# Reshaping a minibinder against Hda

The surface this binder covers combines a strand with exposed backbone, short helices and loops bearing hydrophobic and charged side chains, and a leucine-rich stretch near the N-terminus. It belongs to the DnaA regulatory inactivator Hda of Yersinia pseudotuberculosis serotype O:3.

Target sequence: MLLNTPAQLSLPLYLPDDETFASFYPGENPSLLAAIQSAVHQPHGSYIYFWSREGGGRSHLLHAACAELSQQGEAVGYVPLDKRAYFIPEVLEGMEQLALVCIDNIECIAGDEQWEMAMFNLYNRIVETGRTRLLITGDRPPRQLNLGLPDLASRLDWGQIYKLQPLSDDEKLQALQLRAKLRGFELPEDVGRFLLKRLDREMRTLFMTLDQLDRASITAQRKLTIPFVKEILSL

Starting binder, 65 residues: MRKYINLKLSLPKDPEKRAEYEPKFEKFLEEGPEASIETKREVWKILKQILKDNGVKSLILYFED

Predicted structure:
Amino acid sequence: MLLNTPAQLSLPLYLPDDETFASFYPGENPSLLAAIQSAVHQPHGSYIYFWSREGGGRSHLLHAACAELSQQGEAVGYVPLDKRAYFIPEVLEGMEQLALVCIDNIECIAGDEQWEMAMFNLYNRIVETGRTRLLITGDRPPRQLNLGLPDLASRLDWGQIYKLQPLSDDEKLQALQLRAKLRGFELPEDVGRFLLKRLDREMRTLFMTLDQLDRASITAQRKLTIPFVKEILSL
Amino acid sequence: MRKYINLKLSLPKDPEKRAEYEPKFEKFLEEGPEASIETKREVWKILKQILKDNGVKSLILYFED
């Protein structure tokens, strides 16, 4: 008697499907957005470094770039270095053969000799092949990363370097309304401002709240009002 | 509902490879980030081989918290 079911082990290797260029509210970042889109649409390699001291769209832009090239049938790589405890530097081997490599949160490897060397070698392989777009994010400018490997610090500083400007509260409202519109509903201004004042202001969390409100509004066949939102969120 | 761009991997159908790989993946999944460097290297080497054998070139490392 065979009681064994075939084992299927799945690692969840996915990106949010609502993090695209269309859903990114530019705010004060139209130059950075244009630079990333230009790099994605050109057939040759380029290197962009962008940073912000707080959250605010770094990963969104990386995911948007990955989604665009992946939809065109191109091979892409995304490496979140804040999660590097789950993997090893050898995951970077061969990535210079991809159309796009995204390295998120590079400050996380500062002082880690093996990771710094692996990144330095990856950078050099990408420069040598010349066909891979490289997008790197951090929480500070390259000069302030305090990397133990000076050669890596020098390489990171030679790129197009942008500061990702945070959204103001008014701009966060417009970003929420953009996301709601793209999902097919209107977010009233008073509800949006209520959410910004009462909830965590991290944009990813706010977008998850929008999804919850949209589903609840459809199910209950009720308009989004502050009283209804309080009811849904148990406020 | 959240949609993902992901790769779903199946263990090889070969019973000998399945018996070799499955315990290593289970150990890694239980230990997570606290797994030994040797466990991580073994699992990631196997993962890359599975991706290669299935013609998958993209590698998106994304973790839910």

Every structure and binding outcome here is a computer prediction, not a measurement.

Initially, the binder's first helix lies along the target's N-terminal stretch, its third helix meets target residues Ala85 to Val91, and its C-terminal tail pairs with the target strand at Val76 and Tyr78. Each variant makes substitutions in the baseline, the best binder so far, and is compared with it.

## p.Leu59Trp

Q: Does binding get worse or better with p.Leu59Trp?

A: Better, the prediction says. Like leucine, tryptophan at this tail position hydrogen-bonds through its backbone to target Val76 and Tyr78 and rests against Met95. The larger ring may fill that site more fully, although the first helix also rearranges its contacts, gaining target Tyr86 and Ser10. This variant becomes the baseline.

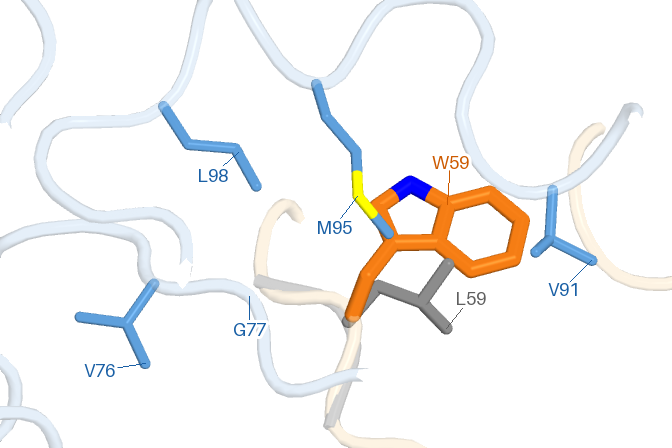
The p.Leu59Trp site, with the old side chain gray, the new one orange, and target Val76, Gly77, Val91, Met95 and Leu98 blue. Each close-up shows one of several predicted models, with close polar atoms joined by dashes; a bond that most other predictions lack is treated as absent in the text.

## p.Phe28Ile/p.Pro33Val

Q: Is p.Phe28Ile/p.Pro33Val an upgrade?

A: No, a large predicted downgrade. In the baseline, Phe28 on the second helix grazes target Tyr86, while Pro33 in the next loop sits against target Ala85 and Tyr86. The variant cannot be placed reliably, so its contacts are unknown. Losing the aromatic ring or the rigid proline may unsettle this corner. Neither substitution is kept.

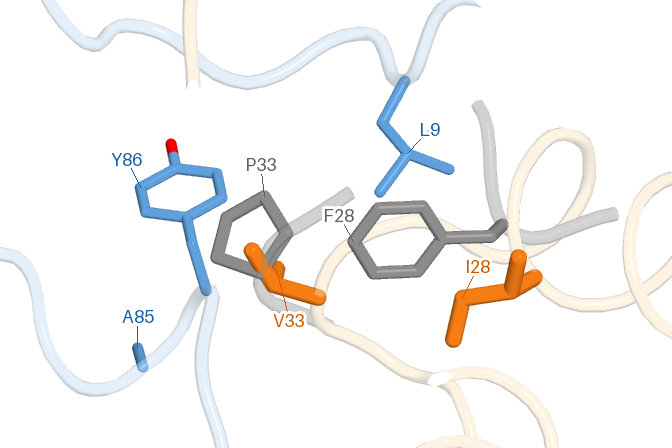
The p.Phe28Ile/p.Pro33Val sites with target Leu9, Ala85 and Tyr86.

## p.Lys48Ile/p.Asn54Phe

Q: Could p.Lys48Ile/p.Asn54Phe cost the binder some grip?

A: Yes, the modelled grip loosens sharply. On the third helix, Lys48 donates a hydrogen bond to the backbone of target Glu93, and Asn54 has no lasting partner. An isoleucine side chain cannot make that bond, a plausible cause, but no trustworthy complex emerges and the phenylalanine may contribute. The baseline stands.

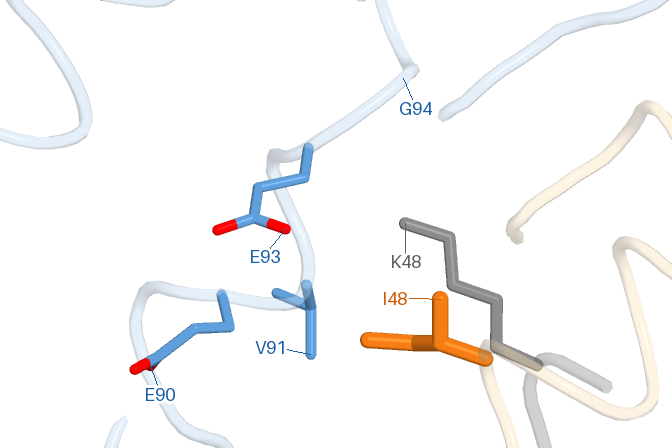
The p.Lys48Ile site with target Glu90, Val91, Glu93 and Gly94.

## p.Leu7Asn/p.Val43Ala

Q: Is p.Leu7Asn/p.Val43Ala affinity-enhancing, affinity-reducing or neutral?

A: Affinity-enhancing, as computed. Leu7 in the first helix lies against target Leu9, Ser10 and Leu11 and makes backbone hydrogen bonds there, whereas Asn7 only skims the region. Position 43 in the third helix has no regular target contact either way. The binder shifts, and its Phe28 settles against target Tyr86, which may outweigh the losses. Both substitutions carry forward.

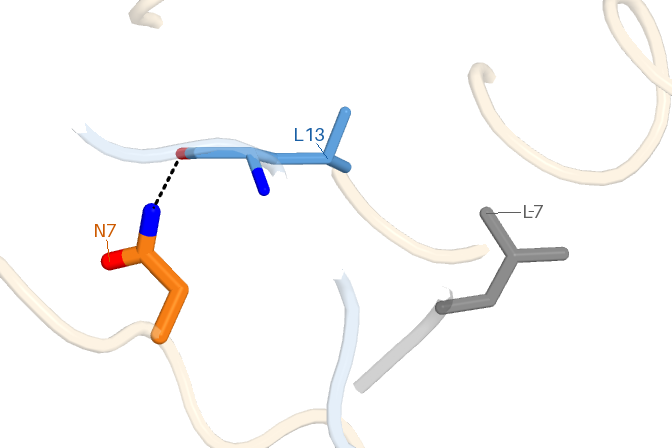
The p.Leu7Asn site with target Leu13, the old binder overlaid on the new pose.

## p.Ile5Leu/p.Trp59Pro

Q: So if I introduce p.Ile5Leu/p.Trp59Pro, does binding go down?

A: Yes, predicted binding drops. Leu5 in the first helix meets target Asp17, where isoleucine only brushed nearby residues. Pro59 still touches target Met95 and pairs with Tyr78, but loses the hydrogen bonds that Trp59 makes in this baseline to the backbones of target Val76 and Val91. Proline has neither a backbone NH nor a ring NH to donate, which likely matters here. The variant is dropped.

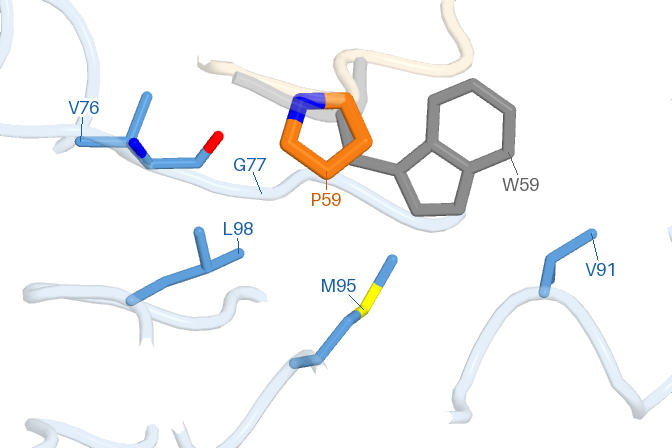
The p.Trp59Pro site with target Val76, Gly77, Val91, Met95 and Leu98.

## p.Leu11Ile/p.Phe25Leu

Q: Does p.Leu11Ile/p.Phe25Leu disrupt association with the target?

A: No, modelled association is slightly promoted. Position 11 in the first helix trades a backbone hydrogen bond with target Ala7 for hydrophobic contact with target Leu9. Position 25 in the second helix lets go of target Leu9 and Leu11, while binder Phe63 gains target Pro12. These exchanges may nearly cancel. Both substitutions join the baseline.

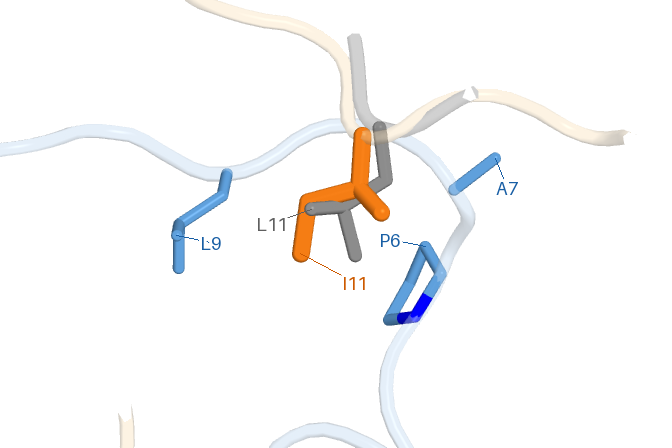
The p.Leu11Ile site with target Pro6, Ala7 and Leu9.

## p.Lys13Glu/p.Ile60Val

Q: Does binding get worse or better with p.Lys13Glu/p.Ile60Val?

A: Worse, by prediction. Loop position 13 loses only a faint contact with target Ala7, though its charge reverses. In the tail, Ile60 touches target Tyr14, Leu15 and Tyr78, while Val60 touches Leu13 and Leu15. The smaller side chain may bridge the N-terminal stretch and the strand less well. The baseline is unchanged.

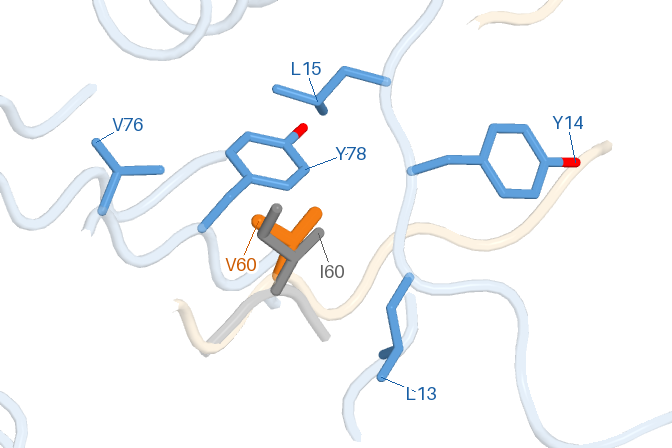
The p.Ile60Val site with target Leu13, Tyr14, Leu15, Val76 and Tyr78.

## p.Ser10Ala/p.Tyr62Asp

Q: Is p.Ser10Ala/p.Tyr62Asp an upgrade?

A: No, a computed downgrade. Position 10 in the first helix stays in marginal contact with target Ala7 and Gln8. The tail's Tyr62 spreads across target Tyr14, Leu15, Pro16 and Tyr78. Asp62 instead touches Tyr78 and Pro80, bonds to the Tyr14 backbone and forms a salt bridge with target Lys83. The new polar contacts apparently fail to repay the lost aromatic packing, and the pair is set aside.

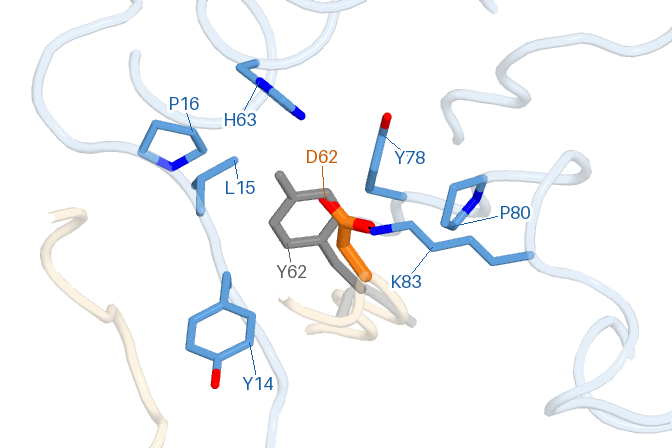
The p.Tyr62Asp site with target Tyr14, Leu15, Pro16, Tyr78, Pro80 and Lys83.

## p.Ser10Ala/p.Lys48Arg

Q: Could p.Ser10Ala/p.Lys48Arg cost the binder some grip?

A: No, the predicted grip tightens slightly. Ala10 loses serine's faint contacts, and Arg48 preserves both the positive charge and the hydrogen bond to the backbone of target Glu93. No new contact explains the small gain. Both substitutions are kept.

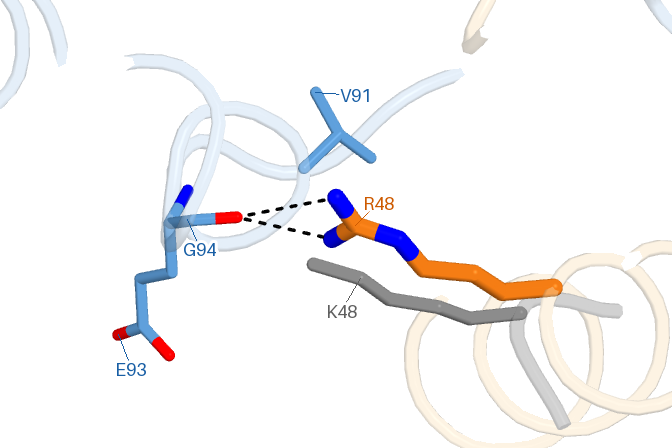
The p.Lys48Arg site with target Val91, Glu93 and Gly94.

## p.Phe28Leu/p.Pro33Leu

Q: How would you classify p.Phe28Leu/p.Pro33Leu: affinity-enhancing, affinity-reducing or neutral?

A: Affinity-reducing, in the model. Leu33 retains proline's contacts with target Ala85 and Tyr86, but Leu28 loses the hold that phenylalanine has on Tyr86. The third helix also gives up contacts with target Ile88 and Glu93. Ring packing or loop rigidity again seems important, though the two cannot be separated. The baseline stays.

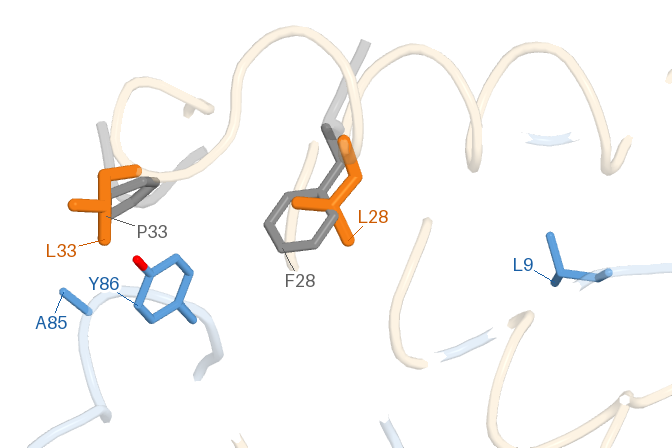
The p.Phe28Leu/p.Pro33Leu sites with target Leu9, Ala85 and Tyr86.

## p.Lys8Met/p.Val56Ile

Q: If I introduce p.Lys8Met/p.Val56Ile, does binding go down?

A: No, it is expected to go up. Neither original residue engages the target consistently. Met8 in the first helix now just grazes target Pro12, and loop residue Ile56 still has no partner. The benefit may be indirect: the binder repositions, its Met1 reaches target Tyr86, and its Arg48 adds a hydrogen bond to the backbone of target Val91. This is the new baseline.

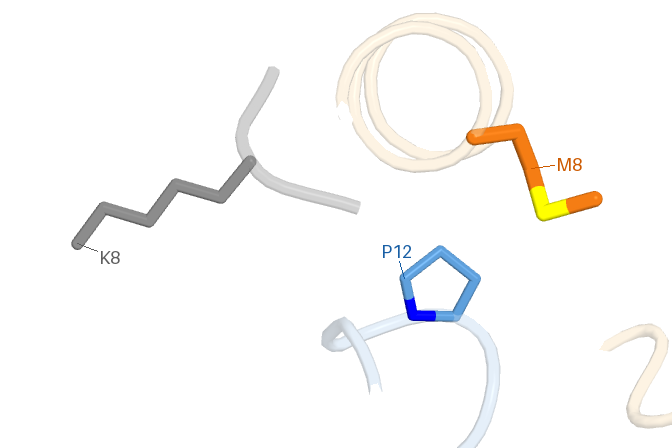
The p.Lys8Met site with target Pro12, the old binder overlaid on the new pose.

## p.Tyr4Asn/p.Lys57Trp

Q: Does p.Tyr4Asn/p.Lys57Trp disrupt association?

A: Yes, predicted association is severely disrupted. Asn4 in the first helix hydrogen-bonds to target Tyr14, where tyrosine had no stable contact, and loop residue Trp57 leans on target Ala75 and Leu98, which lysine hardly reached. However, the binder moves: Trp59 loses its bond to target Val91, Ile60 leaves target Leu15, and Met1 leaves target Tyr86. The local gains seem to displace more valuable contacts, and neither substitution is retained.

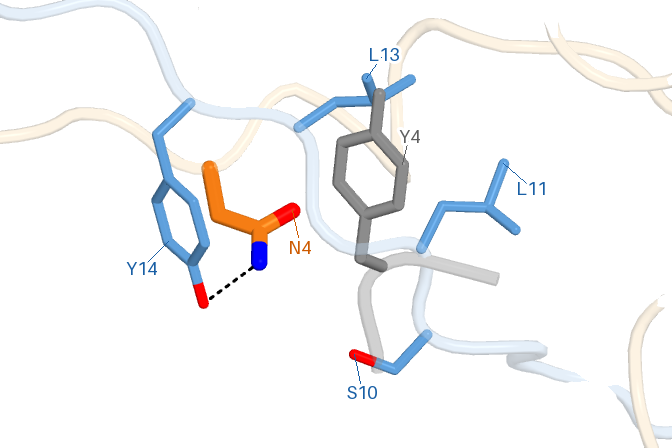
The p.Tyr4Asn site with target Ser10, Leu11, Leu13 and Tyr14, the old binder overlaid on the new pose.

## p.Asp53Glu/p.Ile60Asp

Q: Is binding worse or better with p.Asp53Glu/p.Ile60Asp?

A: Worse, as modelled. Position 53 in the third helix makes no persistent contact in either form. Ile60 touches target Leu15 and Val76, whereas Asp60 touches target Leu11 and Leu15. Placing a carboxylate among hydrophobic side chains probably costs it favorable contact with water. The baseline holds.

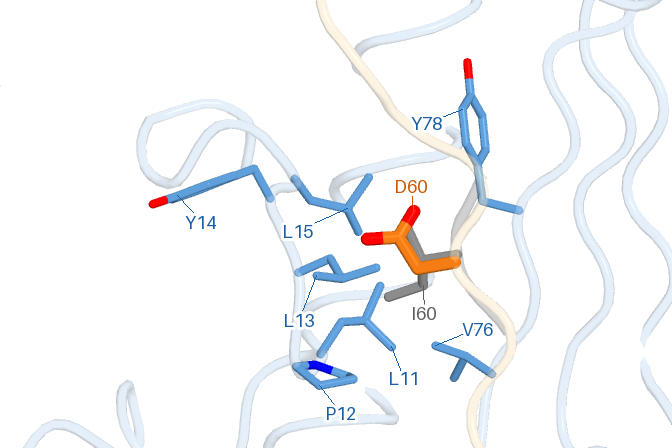
The p.Ile60Asp site with target Leu11 through Leu15, Val76 and Tyr78.

## p.Asn7Ala/p.Ile56Val

Q: Is p.Asn7Ala/p.Ile56Val an upgrade?

A: No, a predicted downgrade. Ala7 sits more firmly on target Pro12 than asparagine does, and the restored Val56 gains target Leu11. Meanwhile, binder Arg48 loses its bond to target Val91, and binder Phe63 leaves target Tyr86. Those losses may dominate, but neither substitution can be blamed alone. The variant is discarded.

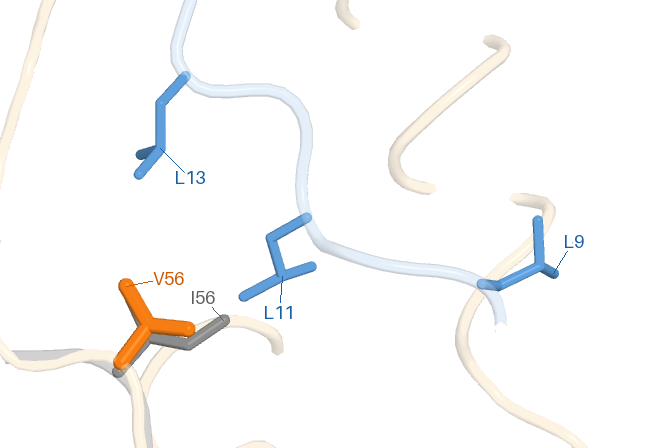
The p.Ile56Val site with target Leu9, Leu11 and Leu13.

## The resulting design

The best design carries p.Leu7Asn/p.Lys8Met/p.Ser10Ala/p.Leu11Ile/p.Phe25Leu/p.Val43Ala/p.Lys48Arg/p.Val56Ile/p.Leu59Trp. It is predicted to bind far better than the starting binder, with a confidently modelled interface.

Final sequence: MRKYINNMLAIPKDPEKRAEYEPKLEKFLEEGPEASIETKREAWKILRQILKDNGIKSWILYFED

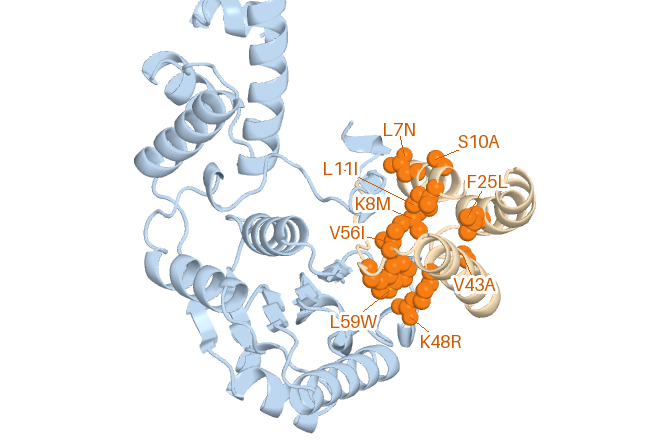
The whole final complex, with the target pale blue, the binder pale orange, and side chains that differ from the start as orange spheres.

## What Hda wants from a binder

The predictions favor a tail whose backbone at positions 59 and 61 pairs with the target strand, carrying large hydrophobic side chains: tryptophan at 59, isoleucine at 60 and tyrosine at 62. Around target Tyr86, they favor keeping binder Phe28 and Pro33 together. At binder position 48, they favor a long, positive hydrogen-bond donor that reaches the target backbone at Glu93 and Val91. Binder Lys40, Arg41, Trp44, Leu61 and Phe63 also carry the modelled interface, though no variant tests them.

Most of the first helix's contacts appear more negotiable. The predictions disfavor variants with proline at 59, a smaller or acidic residue at 60, aspartate at 62 or isoleucine at 48, although each is tested alongside another substitution. They also caution against new peripheral contacts that come at the expense of those around target Tyr86 and Val91.